# Redesigning a Nanobody Against Bacteriohemerythrin

The target is bacteriohemerythrin from Pseudomonadota, and the binder is a nanobody.

Target sequence: MRVVQWSEALSVGNGQMDADHRELFGLLERLRLAVQENQPEPLRVEILGELVRFSEKHFRLEELLMARAQFPDQALHRAEHEKLLAQIRELYAKVSKGDLPLSLSVFQFLYGWLARHIEVKDKVLASTLPPHAPD

Starting nanobody sequence: QVQLVESGGALVQPGGSLRLSCAASGFTVSGKDFRWYRQAPGKEREWVAGMLGKRGTTSYEDSVKGRFTISRDDARNTVYLQMNSLKPEDTAVYYCNVFIGGTYWGQGTQVTVSS

Modelled complex:
Amino acid sequence: MRVVQWSEALSVGNGQMDADHRELFGLLERLRLAVQENQPEPLRVEILGELVRFSEKHFRLEELLMARAQFPDQALHRAEHEKLLAQIRELYAKVSKGDLPLSLSVFQFLYGWLARHIEVKDKVLASTLPPHAPD
Amino acid sequence: QVQLVESGGALVQPGGSLRLSCAASGFTVSGKDFRWYRQAPGKEREWVAGMLGKRGTTSYEDSVKGRFTISRDDARNTVYLQMNSLKPEDTAVYYCNVFIGGTYWGQGTQVTVSS
């Protein structure tokens, strides 16, 4: 499985959003390493828990930015956040209880959901914001 | 300028103890993912112990559980591996690494357990 890393091609042109996206991709790479090296489940669960908490924070930031900008598709974007959070929270609960191993295929599914949101939806949102927001 | 420098490796008799140090510079150790690895001659490098995440969750490879302890001293910006009840099979070069946007490695320190 390939290294998960930030590149400038992922930039959405907003400093605050880019900083959060860098942190999210960092969390994904930390999780990838733990899975790839077959490290014990408590370590994988710890990183996944951090990912859940940071995703909650990041989506709340996006929702505030959407409200400030009067983004026309706020309801649709918020609904996508709720769906993604529900899915990663359910995954975290199952993995924490030992009902589902955090395998490579589970990681790839999680990566696909989060990366698609960042690369596709957040670029659209960022295009309606001021060119540079304070960090 | 992220740097890790391991030290404390030595020649020790079976049953002995050593404490390895991984001194960090260019960043603070608190909340970072630290791991210890070892590599015996002619063998693949293997994971030994980890302290991961903001809670510092620790876990160990089965053959070292109960004998090795990873710990962190924030004031000295250093991560340690306490190794007790050492066996000849623990003989290896020991490496620490850290994740900060990518993986950074130290140069390693030699541990030799021999009569």

Nothing here was measured: the structures were computed, and the effect of each change was inferred from how favorably a structure prediction model judged the interface.

## L52Y and F99D

The first mutant carried two replacements in the binder, numbered straight along its chain. L52, in CDR2, touched the target's L43 and I47. F99, in CDR3, lay against G26, E29, R30 and L33.

The mutant was predicted to bind far worse, and the starting design remained the best design so far. The model could not place either new side chain with confidence. A likely factor is that D99 put a negative charge near E29 where a greasy ring had been, but the two replacements were not separated.

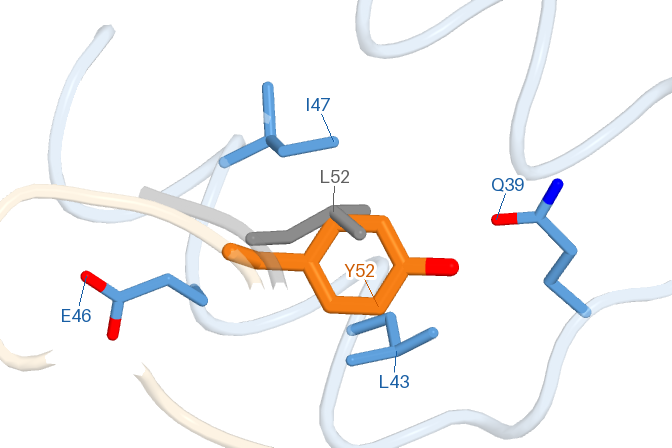
L52Y near the target's Q39, L43, E46 and I47, laid onto the earlier design's pose, with the old side chain in gray, the new one in orange and the target's residues in blue. The close-ups each come from a single predicted structure, whose polar contacts are dashed; the text follows the consensus of the predictions, so the two can differ.

## R35Y

This mutant changed only R35, in CDR1, which contacted the target's Q39 and hydrogen-bonded to it.

It was predicted to bind far worse, so R35 stayed. No reliable position emerged for Y35, so its contacts cannot be described. Because the replacement was made alone, the loss belongs to it. Probably the aromatic ring was a poor substitute for a long, charged side chain beside polar Q39.

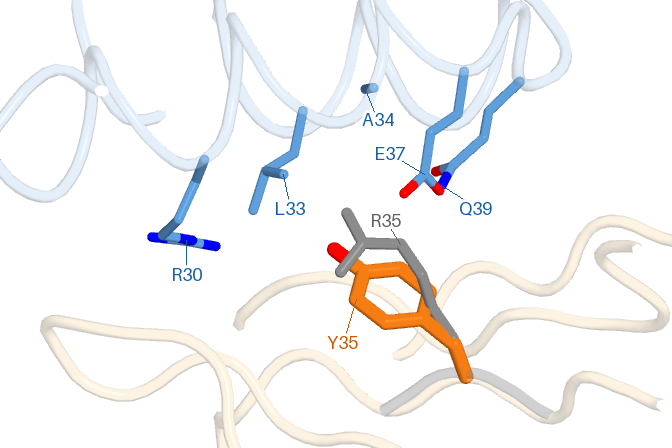
R35Y near the target's R30, L33, A34, E37 and Q39, laid onto the earlier design's pose.

## R55M and S59N

Both replacements fell in CDR2. R55 formed a salt bridge with the target's E46, and S59 rested against P40 and L43.

The mutant was predicted to bind worse, though not drastically so, and neither replacement was kept. The modelled interface was too uncertain to assign contacts to M55 or N59. Methionine has no charge with which to answer E46, which may explain part of the loss; the share due to N59 is unknown.

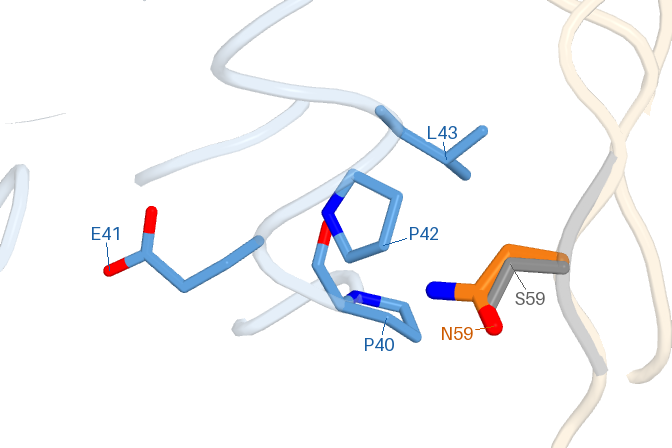
S59N near the target's P40, E41, P42 and L43, laid onto the earlier design's pose.

## D33Y and G50Y

D33, in CDR1, made a salt bridge with the target's R30. G50, at the start of CDR2, only grazed L43. Tyrosine replaced both.

This mutant was predicted to bind far worse, and the starting design still led. Neither tyrosine settled into a trustworthy position. Y33 lacks the negative charge that had paired with R30, a plausible contributor, but Y50 was also a much larger side chain than the one it replaced.

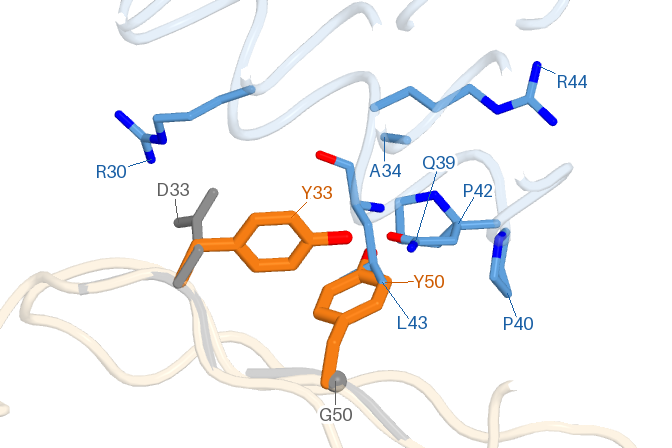
D33Y and G50Y near the target's R30, A34, Q39, P40, P42, L43 and R44, laid onto the earlier design's pose.

## R35V and L52M

R35 was again the residue hydrogen-bonded to the target's Q39, and L52 the one touching L43 and I47. Here they became valine and methionine.

The mutant was predicted to bind far worse, and both original residues were retained. The model gave no dependable contacts for V35 or M52. Valine cannot hydrogen-bond through its side chain, so the lost link to Q39 probably mattered, although M52 may have added to the harm.

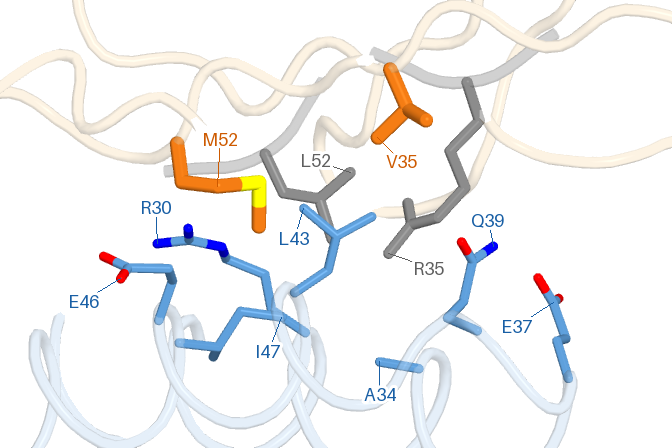
L52M and R35V near the target's R30, A34, E37, Q39, L43, E46 and I47.

## G50P

This mutant altered only G50, the CDR2 residue that grazed the target's L43.

It was predicted to bind better, and P50 was carried forward. P50 touched both Q39 and L43. Nearby, the side chain of framework residue W47 gained a hydrogen bond to the backbone of E37 but lost its contact with L43, while L52 let go of I47. Proline's small nonpolar surface probably suited L43 better than glycine, which has no side chain.

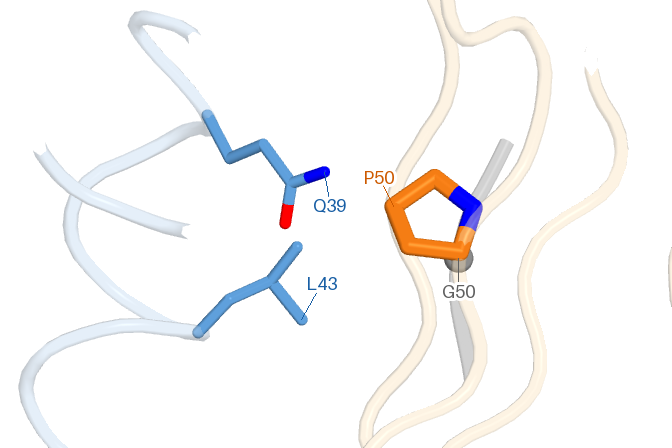
G50P near the target's Q39 and L43.

## K54I

K54, in CDR2, met the target's E50 through a hydrogen bond from its own backbone, rather than through its charged side chain. Isoleucine took its place.

The predicted binding was about the same, so K54 was kept. I54 preserved the backbone hydrogen bond and also lay against E50. The likely reason for the small effect is that a backbone bond can survive a change of side chain.

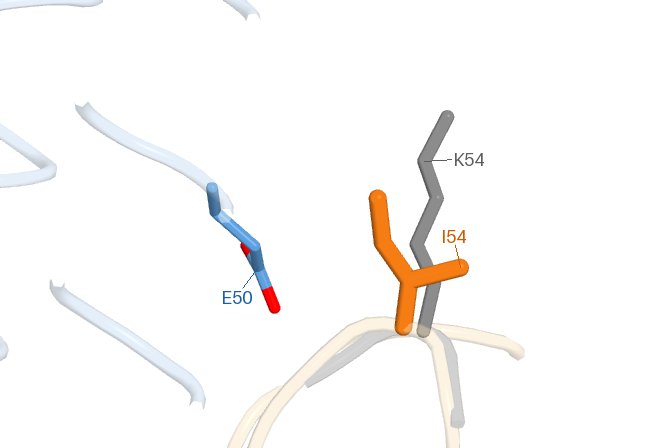
K54I near the target's E50.

## L52V and S59A

In the design carrying P50, L52 touched the target's L43, and S59 rested on P40 and L43. Both CDR2 residues were replaced by smaller or less polar ones.

The mutant was predicted to bind better, and V52 and A59 joined P50 in the best design so far. V52 reached L43 and E46, while A59 kept the contacts of S59. The binder's R55 also no longer sat close to the target's R53, a residue of like charge. Nonpolar side chains suit L43, but the gain cannot be divided between the replacements.

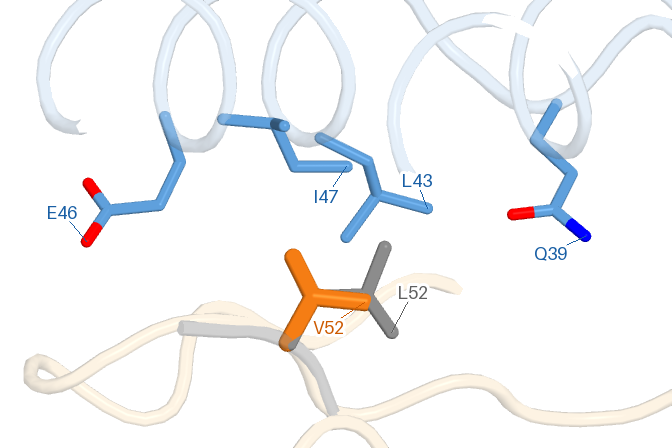
L52V near the target's Q39, L43, E46 and I47.

## R35S and P50Y

R35 still hydrogen-bonded to the target's Q39, and P50 now touched L43. The mutant put serine at the first position and tyrosine at the second.

It was predicted to bind far worse, and R35 and P50 both stayed. Neither new residue had a position the model could support. Serine is too short to stand in for arginine, which may account for much of the loss, but the bulk of Y50 could also have contributed.

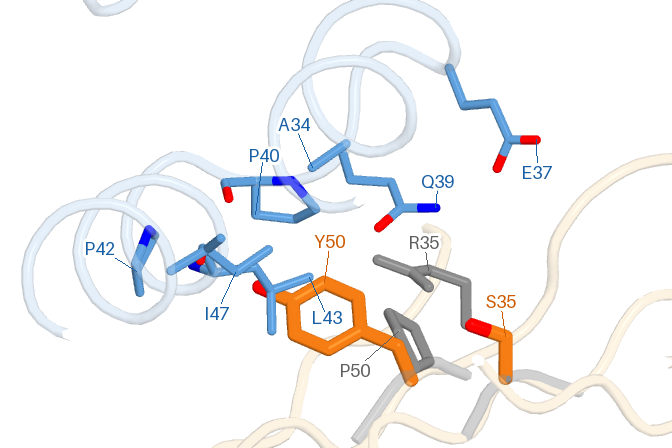
P50Y and R35S near the target's A34, E37, Q39, P40, P42, L43 and I47, laid onto the earlier design's pose.

## D33E and V52L

D33 held its salt bridge with the target's R30, and V52 touched L43 and E46. Glutamate kept the charge at position 33, while leucine restored the starting residue at position 52.

The mutant was predicted to bind far worse, leaving D33 and V52 in place. Yet E33 kept the salt bridge, L52 reached L43, E46 and I47, and T57 gained a hydrogen bond to E46. Against that, R35 lost its contact and hydrogen bond with Q39, and the backbone bond from K54 to E50 disappeared. The loss of R35's contacts is a plausible cause, though which replacement disturbed them is unclear.

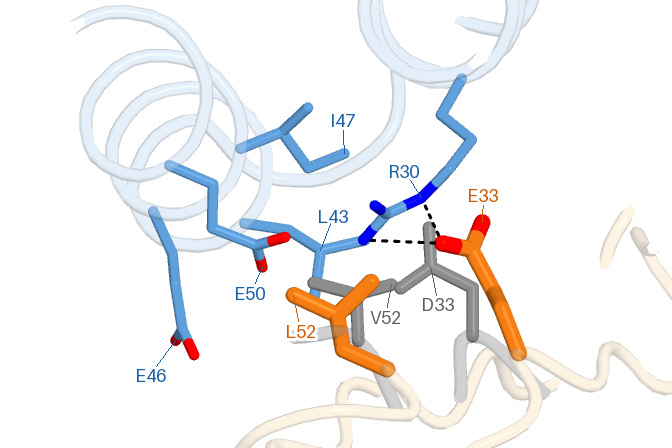
V52L and D33E near the target's R30, L43, E46, I47 and E50.

## G53N and A59K

G53, in CDR2, lay at the edge of the target's R30, E46 and E50. A59 sat against P40 and L43.

Predicted binding was far worse, and neither replacement was adopted. The model offered no reliable placement for N53 or K59. A charged lysine is a poor match for nonpolar P40 and L43, which may have hurt, but the effect of N53 was not isolated.

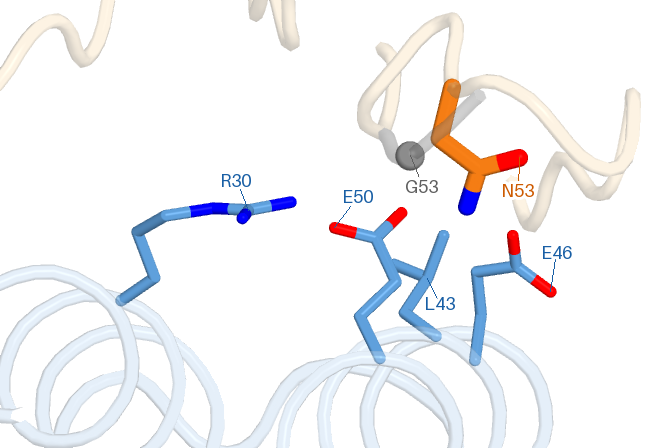
G53N near the target's R30, L43, E46 and E50, laid onto the earlier design's pose.

## T57V and T103Y

T57, in CDR2, touched the target's P42, L43 and E46. T103, in CDR3, merely brushed L33.

This mutant was predicted to bind better, so V57 and Y103 were carried forward. V57 kept only the contact with E46, whereas Y103 lay against E29 and L33 and hydrogen-bonded to E29. R35 also gained contact with L33, while W47 lost its packing on E37 and F99 its contact with L33. Tyrosine offers both a ring and a polar hydroxyl, a likely advantage here, though the pair was tested together.

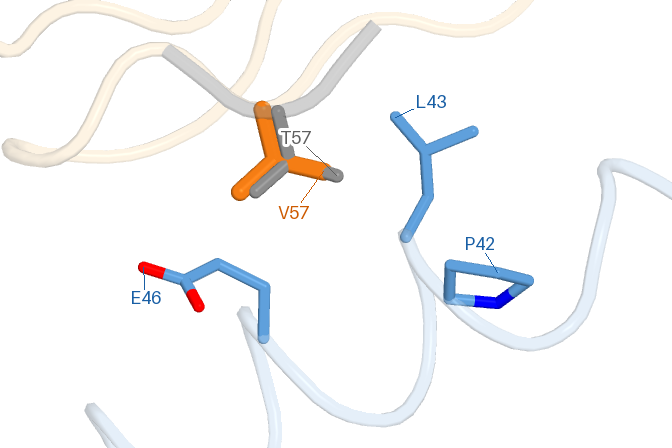
T57V near the target's P42, L43 and E46.

## K54N and Y103G

K54 supplied its backbone hydrogen bond to the target's E50, and Y103 contacted E29 and L33 while hydrogen-bonding to E29.

The mutant was predicted to bind worse, and both residues were retained. N54 kept the backbone bond, but G103 had no steady contact with the target, and R35 lost its hold on L33. The missing tyrosine side chain is the likelier cause, although N54 cannot be excluded.

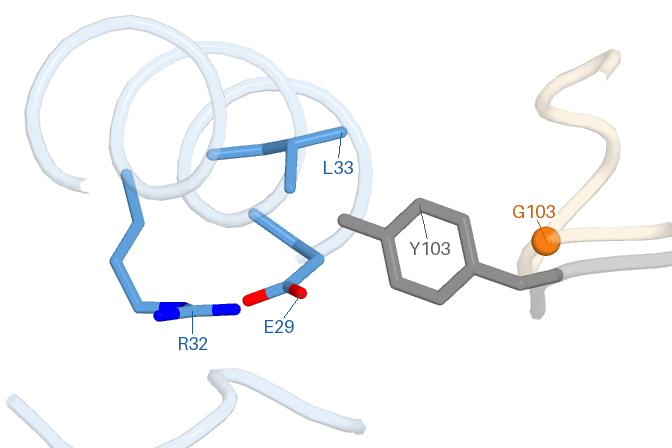
Y103G near the target's E29, R32 and L33.

## D33G and G53R

D33 formed the salt bridge with the target's R30, and G53 lay beside R30 and E50 with little contact.

The outcome was far worse predicted binding, and the best design so far was unchanged. Neither G33 nor R53 could be placed confidently. The pair of replacements removed a negative charge facing R30 and added a positive one nearby, so repulsion is a reasonable suspicion, not a demonstrated cause.

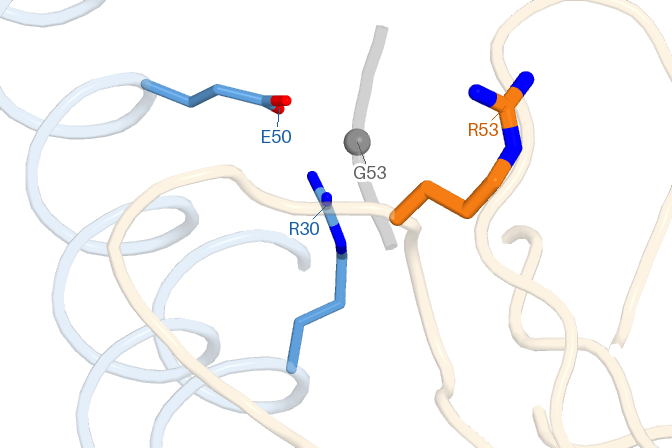
G53R near the target's R30 and E50, laid onto the earlier design's pose.

## R35K and K54M

R35 now touched the target's L33 and Q39 and hydrogen-bonded to Q39. K54 still bonded to E50 through its backbone.

The mutant was predicted to bind worse, and R35 and K54 stayed. K35 kept contact with Q39 but lost the hydrogen bond and L33; M54 only skimmed E50, without the backbone bond. W47 regained contact with E37. Positive charge alone apparently did not replace arginine, though M54 may share the blame.

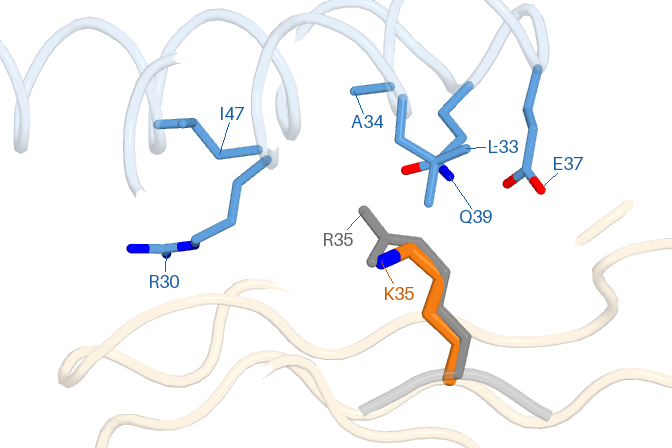
R35K near the target's R30, L33, A34, E37, Q39 and I47.

## R35S

Here R35, with its contacts to the target's L33 and Q39 and its hydrogen bond to Q39, was replaced alone.

The mutant was predicted to bind far worse, and R35 was kept. S35 made no steady contact with the target. With no other change involved, the loss can be assigned to this position, probably because serine was too short to do arginine's work.

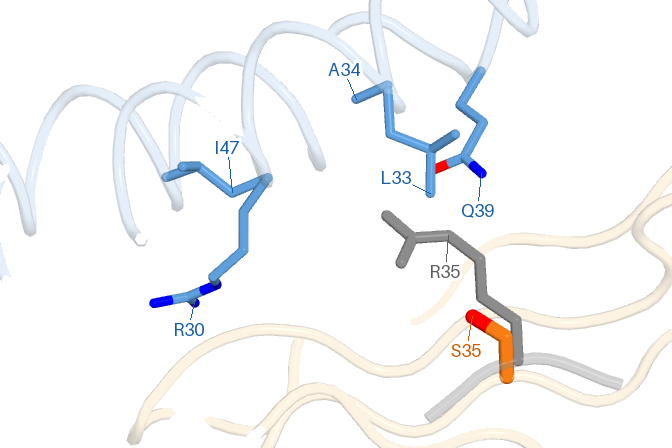
R35S near the target's R30, L33, A34, Q39 and I47.

## V57T and A59G

V57 touched the target's E46, and A59 lay on P40 and L43. Threonine restored the starting residue at position 57, while glycine removed the side chain at position 59.

Predicted binding was about the same, so V57 and A59 remained. T57 regained P42 and L43 alongside E46, and W47 touched E37 again, while G59 barely met P40 and L43. These gains and losses may have offset each other.

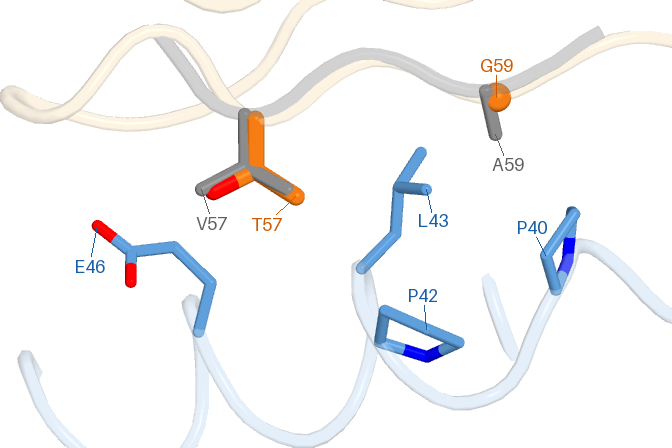
V57T and A59G near the target's P40, P42, L43 and E46.

## D33E and F99I

D33 was paired with the target's R30, and F99 lay against G26, E29 and R30.

The mutant was predicted to bind far worse, and neither replacement was kept. E33 preserved the salt bridge, but I99 touched only R30. New contacts appeared elsewhere: a backbone hydrogen bond from G53 to E50, and Y103 touching V3 and hydrogen-bonding to R32. They did not rescue the prediction. Losing the broad aromatic ring of F99 probably hurt, but E33 was not tested separately.

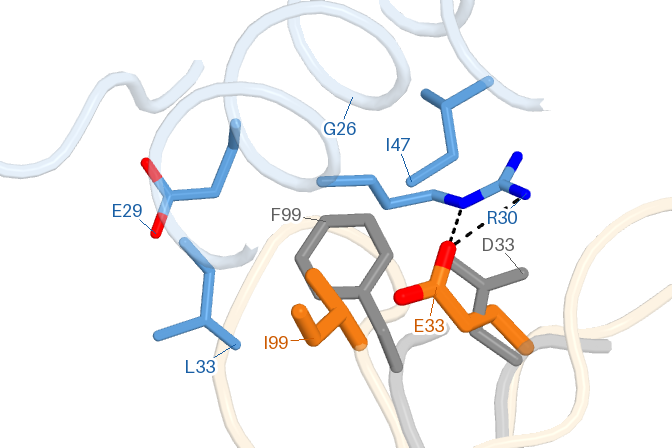
F99I and D33E near the target's G26, E29, R30, L33 and I47.

## The final design

The overall best design carried G50P, L52V, S59A, T57V and T103Y. It was predicted to bind far better than the starting nanobody, with a confidently modelled interface.

Final nanobody sequence: QVQLVESGGALVQPGGSLRLSCAASGFTVSGKDFRWYRQAPGKEREWVAPMVGKRGVTAYEDSVKGRFTISRDDARNTVYLQMNSLKPEDTAVYYCNVFIGGYYWGQGTQVTVSS

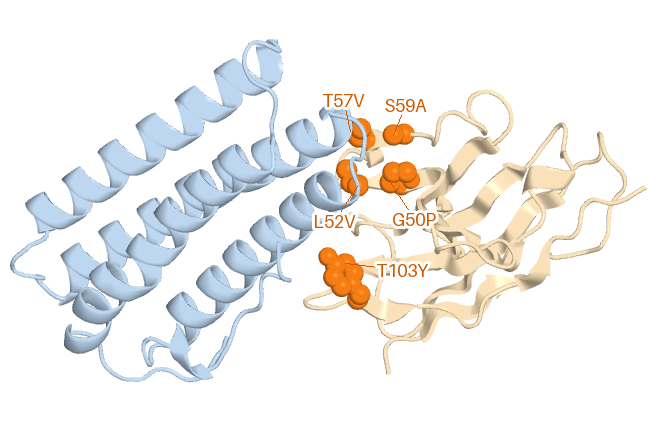
The whole final complex, with the target in pale blue, the binder in pale orange and the side chains that differ from the start as orange spheres.

## What this target wants from a binder

The predictions favor arginine at binder position 35 most clearly. It meets the target's Q39 and L33, and tyrosine or serine there was strongly unfavorable even as a lone change. Valine and lysine also did poorly, though in company.

Around the target's L43, the predictions favor small, nonpolar side chains: proline at 50, and probably valine at 52 and alanine at 59. Avoid tyrosine at 50, and be wary of asparagine or lysine at 59; those warnings come from paired changes.

Near E29 and L33, tyrosine at 103 looks valuable, while the choice between valine and threonine at 57 seems to matter little. Keep phenylalanine at 99 against G26, E29 and R30, aspartate at 33 facing R30, and arginine at 55 facing E46, remembering that none of these was tested alone. Glutamate at 33 kept the salt bridge, yet both mutants containing it fared badly.

At 54, the backbone bond to E50 appears to matter more than the side chain, since isoleucine was tolerated. Glycine at 53 is the cautious choice. Above all, a longer list of contacts did not guarantee a better prediction.